# An antibody Fv against a GIY-YIG domain-containing protein

The starting design was an antibody Fv set against the strands and neighbouring helices of a GIY-YIG domain-containing protein from Bacteroidota. All structures and binding effects described here were computed and would need to be confirmed by experiment.

Target: MTGFFVYILISSRDSSFYIGQTNNLDDRLKRHNSGHEKYTRNKGPWNIFWYTKVPSRSEAMKLERKLKNVKSRARIIAFVEQNRSVGPAA

Starting design, numbered sequentially along each chain: VH: QVQLVQSGAEVKKPGSSVKVSCKTSGGTFIIIIVNWVRQAPGQGPEWMGRVNISSGNTNYAQKFQGRITITADKSTSTAYMELSSLTSEDTAIYYCARPEGRFPFGALGYWGQGTLVTVSS VL: QSVLTQPPSASGTPGQRVTISCSGSSSNIGLFGVNWYQHLPGTAPKLLMSSNNKRPSGVPARFSGSKSGTSASLAISGLRSEDEADYYCASADINKLATVFGGGTKLTVL

Here is the predicted structure of the unmutated complex.
Amino acid sequence: MTGFFVYILISSRDSSFYIGQTNNLDDRLKRHNSGHEKYTRNKGPWNIFWYTKVPSRSEAMKLERKLKNVKSRARIIAFVEQNRSVGPAA
Amino acid sequence: QVQLVQSGAEVKKPGSSVKVSCKTSGGTFIIIIVNWVRQAPGQGPEWMGRVNISSGNTNYAQKFQGRITITADKSTSTAYMELSSLTSEDTAIYYCARPEGRFPFGALGYWGQGTLVTVSS
Amino acid sequence: QSVLTQPPSASGTPGQRVTISCSGSSSNIGLFGVNWYQHLPGTAPKLLMSSNNKRPSGVPARFSGSKSGTSASLAISGLRSEDEADYYCASADINKLATVFGGGTKLTVL
């Protein structure tokens, strides 16, 4: 699938979050789980915790930065709960 | 409309395996997550696991680890749940269910009709 | 041995208000809130309430919900005979990476 996406992954090993953006969500998830991504290779398997499609790469980078600046698990989860019904079908 | 259609009821002997299918259709979801939940007579529901249909990624409840295998066929949008080493304690109605939105851990808004699995000697 | 704790039964007479409690922990209800399911025998469970207090389309306004810390409550006002069912609370659990359920409450309408 193609487009501009922002996503949050959760580690099966330690429940830590990873936040990223991509133009191909399925491909990127496969890369994270195959050990091809530096920052995530030792904490797999990874699961999609949340994602959204956004209108542009600029919006994707902006939202990614916003989410990475949130340092609290509770606030990340609150964001996800507040945004569960917004945007295109999952 | 989102729909989930499950395979039919099964009668199994102790020690055998069962494989239940769940075909999902409808909606415009980019990521399709199918959860498996069972409910035995007189008991509350038990979450068994989930699969991302596109990637094949799974999570299993600790209770079923080692006995459960959940797979998916993305070309047919079908999830499968296989449970091995059955005992009478595994007699239950098995449901597949999907979350409502882009939160895969969220509320399960769409349910299959259920598959009764009876384990008897 | 459900992860969330519910009373096993509740009852009321038509027209009354009944509440069903659900107790969890900081790893589930405290983080994700609660969802509620109504289960009538012979049918699939039905999502009754999401995100603590959000009613899906078709759920009557006499159903309401709330959350306080790691506990939650479902309230049914103007109780009717058709409300007789099993009610389950559920949440996500961040540590189990799972959906977790209560043991259920059998509601009897007297």

Heavy-chain Phe103 and Phe105 and light-chain Phe32 and Ile94 gathered around target Phe49, with nearby nonpolar contacts to target Ile10, Ile48 and Ile77. Heavy-chain Ile30 lay against target Met1, Phe5 and Lys53, and heavy-chain Ile31 against target Leu25, Ile48 and Tyr51. Hydrogen bonds joined heavy-chain Asn59 to target Asn47 and light-chain Ser51 to target Arg84. Each variant was built on, and compared with, the best design so far, called the reference.

## CDR-H3 and CDR-H2

The first variant changed heavy-chain Arg102 to Gly, heavy-chain Phe103 to Tyr and light-chain Asn95 to Ser. The arginine had rested on target Tyr51 and Thr52 and the phenylalanine on target Phe49, Val80, Glu81 and Arg84, while the asparagine had grazed target Ser15. The variant came out ahead in the prediction and became the reference. The tyrosine lay against target Val80 and Arg84, the glycine and serine made little contact, and the backbone of light-chain Gly33 gained a hydrogen bond to target Glu81. Removing the bulky arginine may have let the loop settle, although no mutation was tested alone.

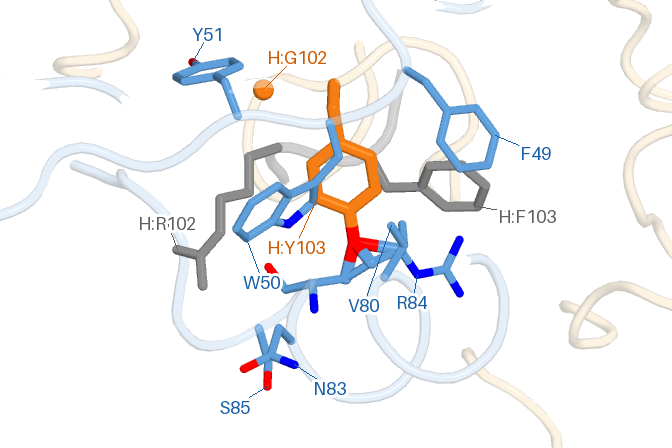
Heavy-chain Phe103 to Tyr and Arg102 to Gly near target Tyr51, Val80 and Arg84, with old side chains gray, new ones orange and target residues blue. Throughout, dashed lines are the polar contacts of just the one model drawn; a bond that most other predictions lack is treated as absent in the text.

Heavy-chain Asn52, which had only brushed target Leu29, was next changed to Gln. Predicted binding was about the same, and the reference was kept. The longer amide reached a hydrogen bond with target Asp26, which perhaps only repaid the cost of displacing water.

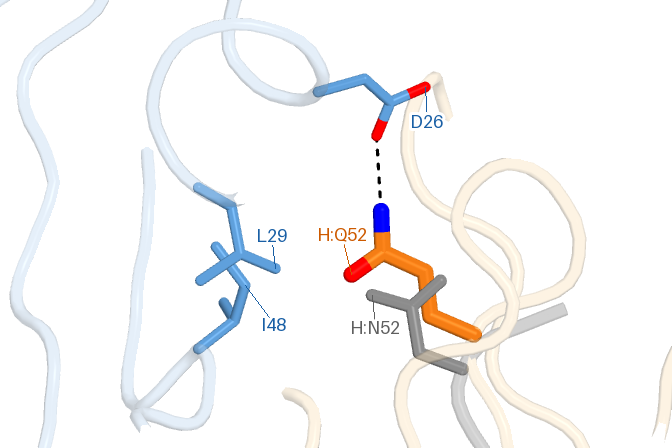
Heavy-chain Asn52 to Gln beside target Asp26, Leu29 and Ile48.

## The surface around target Phe49 and Arg84

Heavy-chain Tyr103 to Phe was combined with heavy-chain Phe105 to Arg and light-chain Ile94 to Phe. On the target, the tyrosine had contacted Val80 and Arg84, the phenylalanine Phe49, and the isoleucine Ile10, with a backbone hydrogen bond to Ser15. This was a far poorer predicted binder and was discarded. No reliable pose emerged, so the cause was uncertain, but a charged arginine would plausibly suit the nonpolar surface at target Phe49 badly.

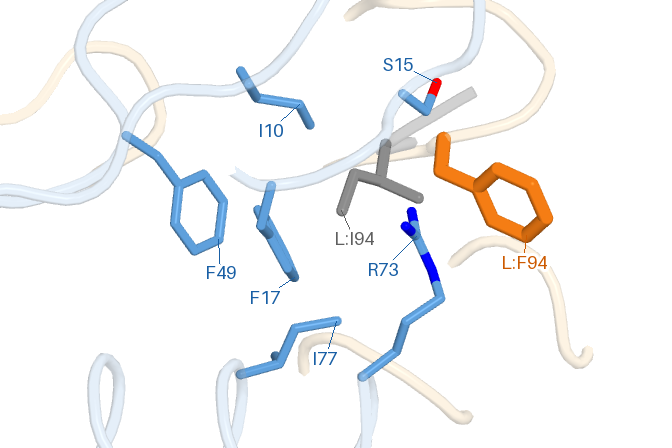
Light-chain Ile94 to Phe, laid onto the earlier design's pose, near target Ile10, Ser15 and Phe49.

Another variant carried heavy-chain Gly27 to Leu with light-chain Phe32 to Val and Ser50 to Thr. The phenylalanine had spanned target Phe49 and Ile77, whereas the glycine and serine had marginal contacts with target Ala90 and Arg84, respectively. Together the mutations were predicted to weaken binding greatly, and none was kept. The Fv could not be placed with confidence; valine may have been too short to cover the surface beneath the ring.

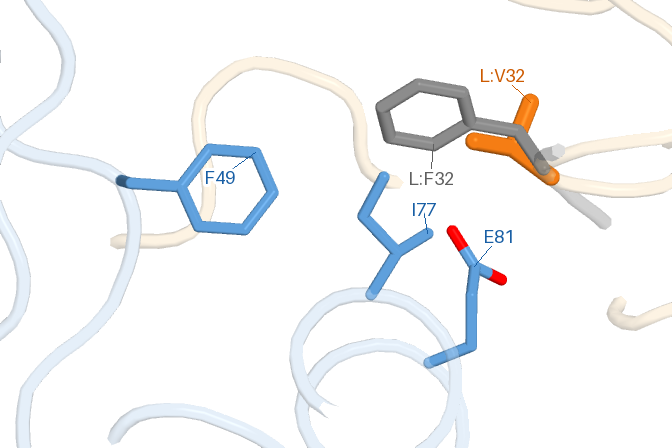
Light-chain Phe32 to Val with target Phe49, Ile77 and Glu81.

In the heavy chain, Ser54 to Thr, Gly101 to Phe and Tyr103 to His were then made together. The serine had hydrogen-bonded to target Asp26, the glycine had skimmed target Arg84, and the tyrosine had lain on target Val80 and Arg84. The modelled interaction got much weaker, leaving the reference in place. The new phenylalanine reached target Arg84, but the histidine held only Val80, and the hydrogen bonds from heavy-chain position 54 and light-chain Gly33 disappeared. These losses may have outweighed the added packing.

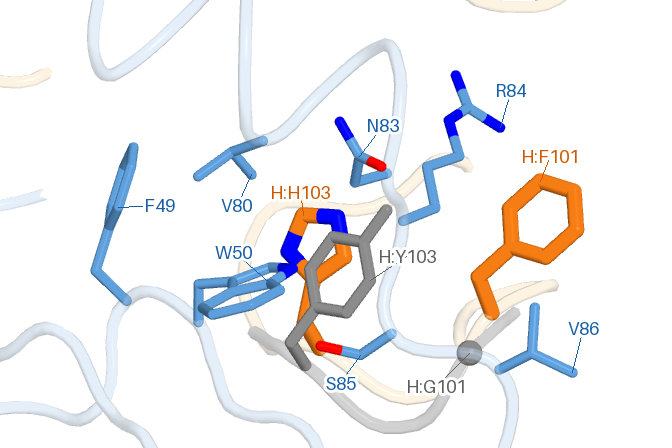
Heavy-chain Tyr103 to His and Gly101 to Phe near target Val80 and Arg84.

The next set comprised heavy-chain Asn57 to Ser, heavy-chain Phe105 to Asp and light-chain Ile94 to Phe. The asparagine had sat loosely by target Asn33, Trp46 and Asn47, the phenylalanine on target Phe49, and the isoleucine at target Ile10 and Ser15. Predicted to be severely damaging, the set was dropped. It gave no dependable pose. Charge of either sign at heavy-chain position 105 had now accompanied a large loss, but both variants also carried light-chain Phe94, so the effects could not be separated.

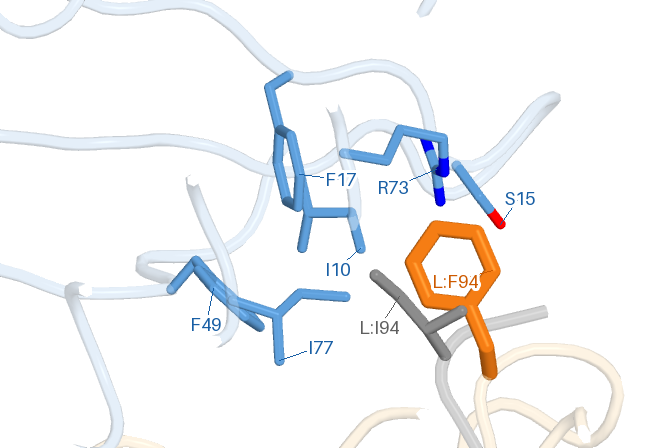
Light-chain Ile94 to Phe, superimposed on the earlier design's pose, among target Ile10, Phe17, Phe49 and Ile77.

Heavy-chain Phe29 to Gly, Ser54 to Thr and Gly106 to Ser followed. The original residues had, in turn, packed against target Pro88, hydrogen-bonded to Asp26 and lightly touched Arg84. This variant came out behind in the prediction and was set aside. All the new residues made faint contact at most, and light-chain Gly33 lost its bond to target Glu81. Losing the ring against proline was one plausible cost; another was the bond to target Asp26, which threonine again failed to keep.

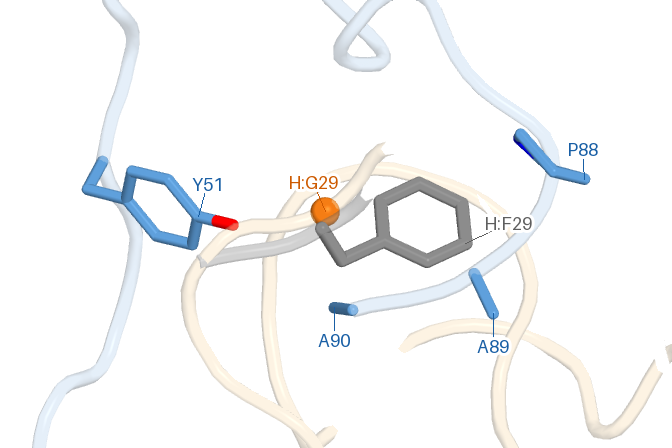
Heavy-chain Phe29 to Gly beside target Tyr51, Pro88, Ala89 and Ala90.

Heavy-chain Ser54 to Asn, Phe105 to Tyr and Gly106 to Trp altered residues that had met target Asp26, Phe49 and, faintly, Arg84. Predicted binding fell sharply, and the reference stood. With no trustworthy pose, crowding of CDR-H3 by the tryptophan or burial of the tyrosine hydroxyl could only be suspected.

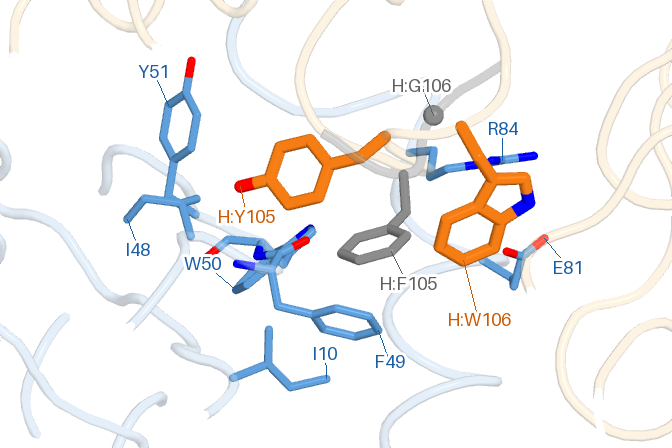
Heavy-chain Phe105 to Tyr and Gly106 to Trp, laid onto the earlier design's pose, near target Phe49, Glu81 and Arg84.

Light-chain Phe32 to Met was tested alone, replacing the ring that lay across target Phe49 and Ile77. The mutation was predicted to be tolerated but offered no gain and was not adopted. Methionine kept both contacts, suggesting that a long nonpolar side chain could stand in for the ring. Target Glu81 exchanged its hydrogen bond with light-chain Gly33 for one with light-chain Ser51, and light-chain Ile94 replaced heavy-chain Pro104 against target Phe49.

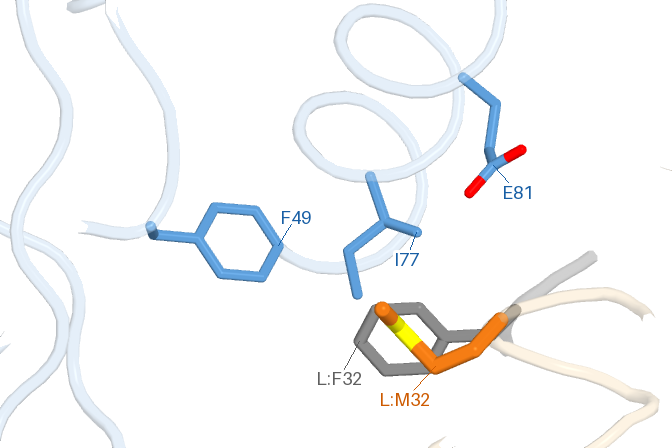
Light-chain Phe32 to Met with target Phe49, Ile77 and Glu81.

## The target's Asn47–Tyr51 strand and its surroundings

Heavy-chain Asn57 to Ile and Pro104 to Leu were joined by light-chain Ile94 to Leu. The asparagine had been loosely placed near target Asn33, Trp46 and Asn47, the proline had rested on target Ile48 and Phe49, and the isoleucine had met target Ile10 and Ser15. The combination was predicted to strengthen binding and became the reference.

Heavy-chain Leu104 packed against target Asn47 and formed a backbone-to-backbone hydrogen bond with target Phe49. Proline lacks a backbone NH, so replacing it may have allowed this pairing. Light-chain Leu94 kept the earlier contacts and added target Phe49 and Ile77, while heavy-chain Ile57 remained peripheral. The share owed to each mutation was unresolved.

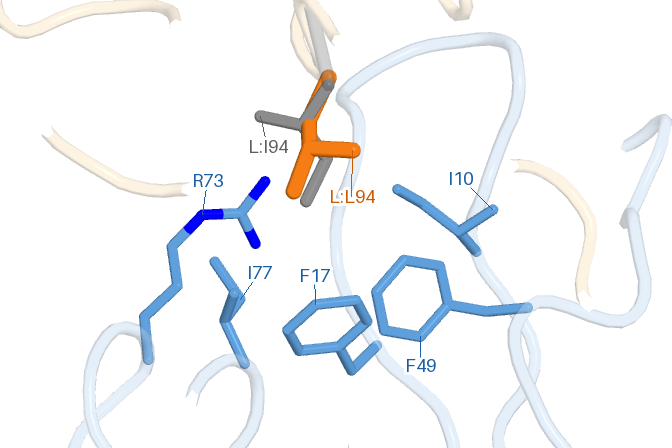
Light-chain Ile94 to Leu among target Ile10, Phe49, Arg73 and Ile77.

Heavy-chain Ala107 to Gly removed a methyl group from a residue that had scarcely reached target Arg84. The modelled interaction got stronger, and the mutation was carried forward. Glycine itself made no stable contact. Heavy-chain Tyr103 traded packing on target Arg84 for a hydrogen bond to Glu81, and light-chain Leu94 traded target Phe49 for packing on Ser15 and Arg73. The benefit was probably indirect, perhaps through greater backbone freedom in CDR-H3.

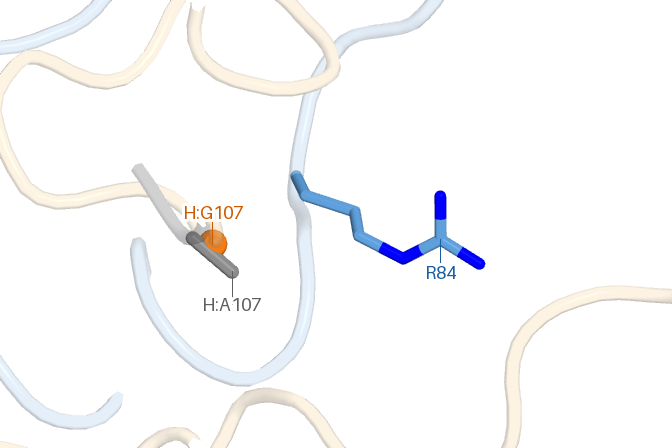
Heavy-chain Ala107 to Gly near target Arg84.

Light-chain Leu31, seated on target Ala74 and Ile77, was changed to Trp. The result was a poorer predicted binder, so leucine stayed. Tryptophan covered the same helical residues, while light-chain Leu94 lost its packing on target Ser15 and Arg73. The larger ring may have displaced the neighbouring loop without finding new partners.

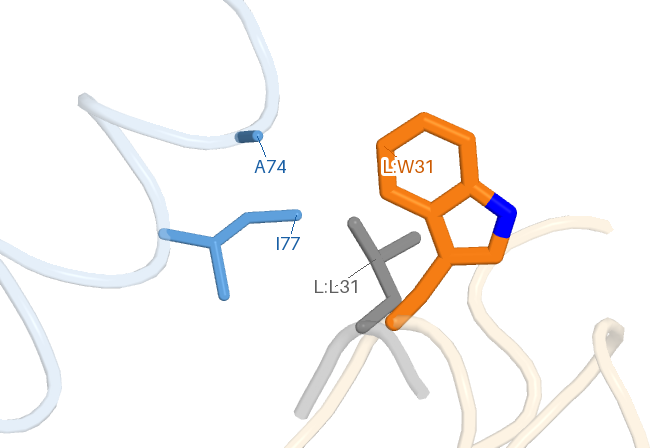
Light-chain Leu31 to Trp beside target Ala74 and Ile77.

Heavy-chain Gly102 to Thr modified a residue whose backbone by then hydrogen-bonded to those of target Tyr51 and Ser85. It was predicted to be advantageous and entered the reference. Threonine kept those bonds, added one to the backbone of target Arg84, and packed against target Tyr51, Ser85 and Ala90. Its hydroxyl also bonded to the target backbone at Tyr51 and Arg84, so this small polar side chain probably helped bridge the strand and the C-terminal tail. Elsewhere, heavy-chain Thr28 gained a backbone bond to target Pro88 and heavy-chain Glu100 replaced Phe29 against target Val86, although heavy-chain Lys74 drew near the like-charged target Lys30.

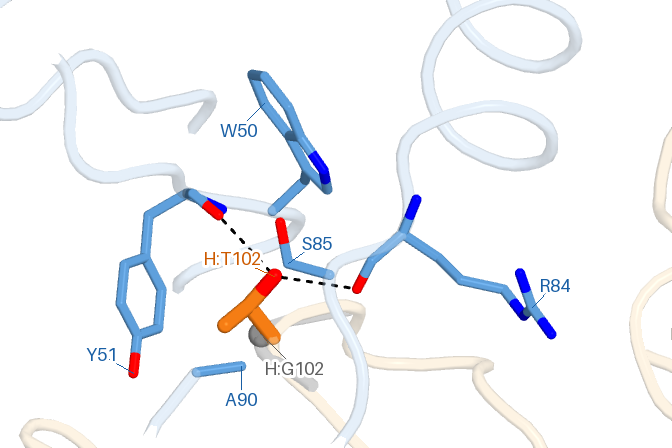
Heavy-chain Gly102 to Thr with target Tyr51, Arg84, Ser85 and Ala90.

Heavy-chain Ile57, which now rested on target Asn33, was changed to Leu. The prediction was essentially level, and isoleucine was retained. Leucine lay on target Pro45 and Asn47 instead, apparently an even exchange at the edge of the interface.

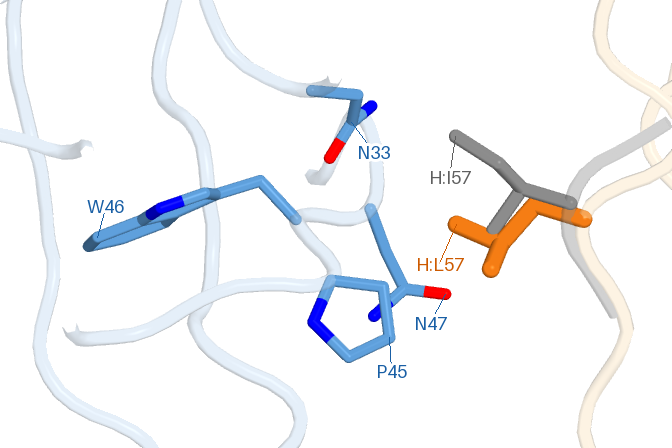
Heavy-chain Ile57 to Leu near target Asn33, Pro45, Trp46 and Asn47.

Heavy-chain Gly27 to Arg and Thr102 to Ile were combined with light-chain Gly33 to Leu. The heavy-chain glycine had grazed target Pro88, the threonine had bonded to target Tyr51, Arg84 and Ser85, and the light-chain glycine to target Glu81. The variant came out far behind in the prediction and was not kept. Its pose was too uncertain to interpret. Isoleucine lacks threonine's hydroxyl, and leucine might have crowded target Glu81, but neither explanation was isolated.

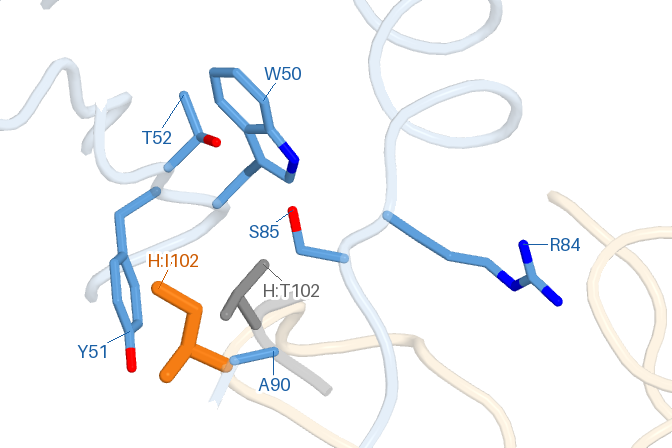
Heavy-chain Thr102 to Ile, laid onto the earlier design's pose, near target Tyr51, Arg84 and Ser85.

## The interface as a whole

The best design was the reference established by heavy-chain Gly102 to Thr, a far better predicted binder than the starting design, with a confidently modelled interface. It differed from the start by heavy-chain Ile57, Thr102, Tyr103, Leu104 and Gly107 and light-chain Leu94 and Ser95.

Final design: VH: QVQLVQSGAEVKKPGSSVKVSCKTSGGTFIIIIVNWVRQAPGQGPEWMGRVNISSGITNYAQKFQGRITITADKSTSTAYMELSSLTSEDTAIYYCARPEGTYLFGGLGYWGQGTLVTVSS VL: QSVLTQPPSASGTPGQRVTISCSGSSSNIGLFGVNWYQHLPGTAPKLLMSSNNKRPSGVPARFSGSKSGTSASLAISGLRSEDEADYYCASADLSKLATVFGGGTKLTVL

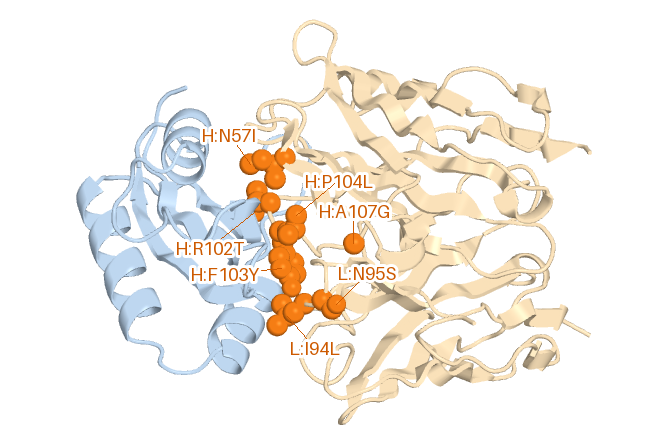
The whole final complex, with the target pale blue, the binder pale orange and side chains that differ from the start as orange spheres.

The predictions favored a CDR-H3 that hydrogen-bonded to the target's backbone, both along the strand at Phe49 and Tyr51 and along the tail from Arg84 onward. The clearest evidence, from single mutations, supported a small hydroxyl-bearing threonine at heavy-chain position 102 and glycine at 107. Heavy-chain Tyr103, which offered a ring and a hydrogen bond to target Glu81, and the leucines at heavy-chain 104 and light-chain 94 were favored only within combinations.

Around target Phe49 and Ile77, the predictions favored nonpolar side chains of fitting size: phenylalanine at heavy-chain 105, phenylalanine or methionine at light-chain 32, and leucine over tryptophan at light-chain 31. Polar contacts bordered this patch, including heavy-chain Ser54 with target Asp26, light-chain Gly33 with target Glu81, and a salt bridge from heavy-chain Glu100 to target Arg84. Conservative changes at heavy-chain 52 and 57 made little predicted difference. The changes to avoid, though seen only alongside other mutations, included charge at heavy-chain 105, loss of heavy-chain Ser54, a short side chain at light-chain 32, and bulk in place of heavy-chain Gly101, heavy-chain Gly106 or light-chain Gly33.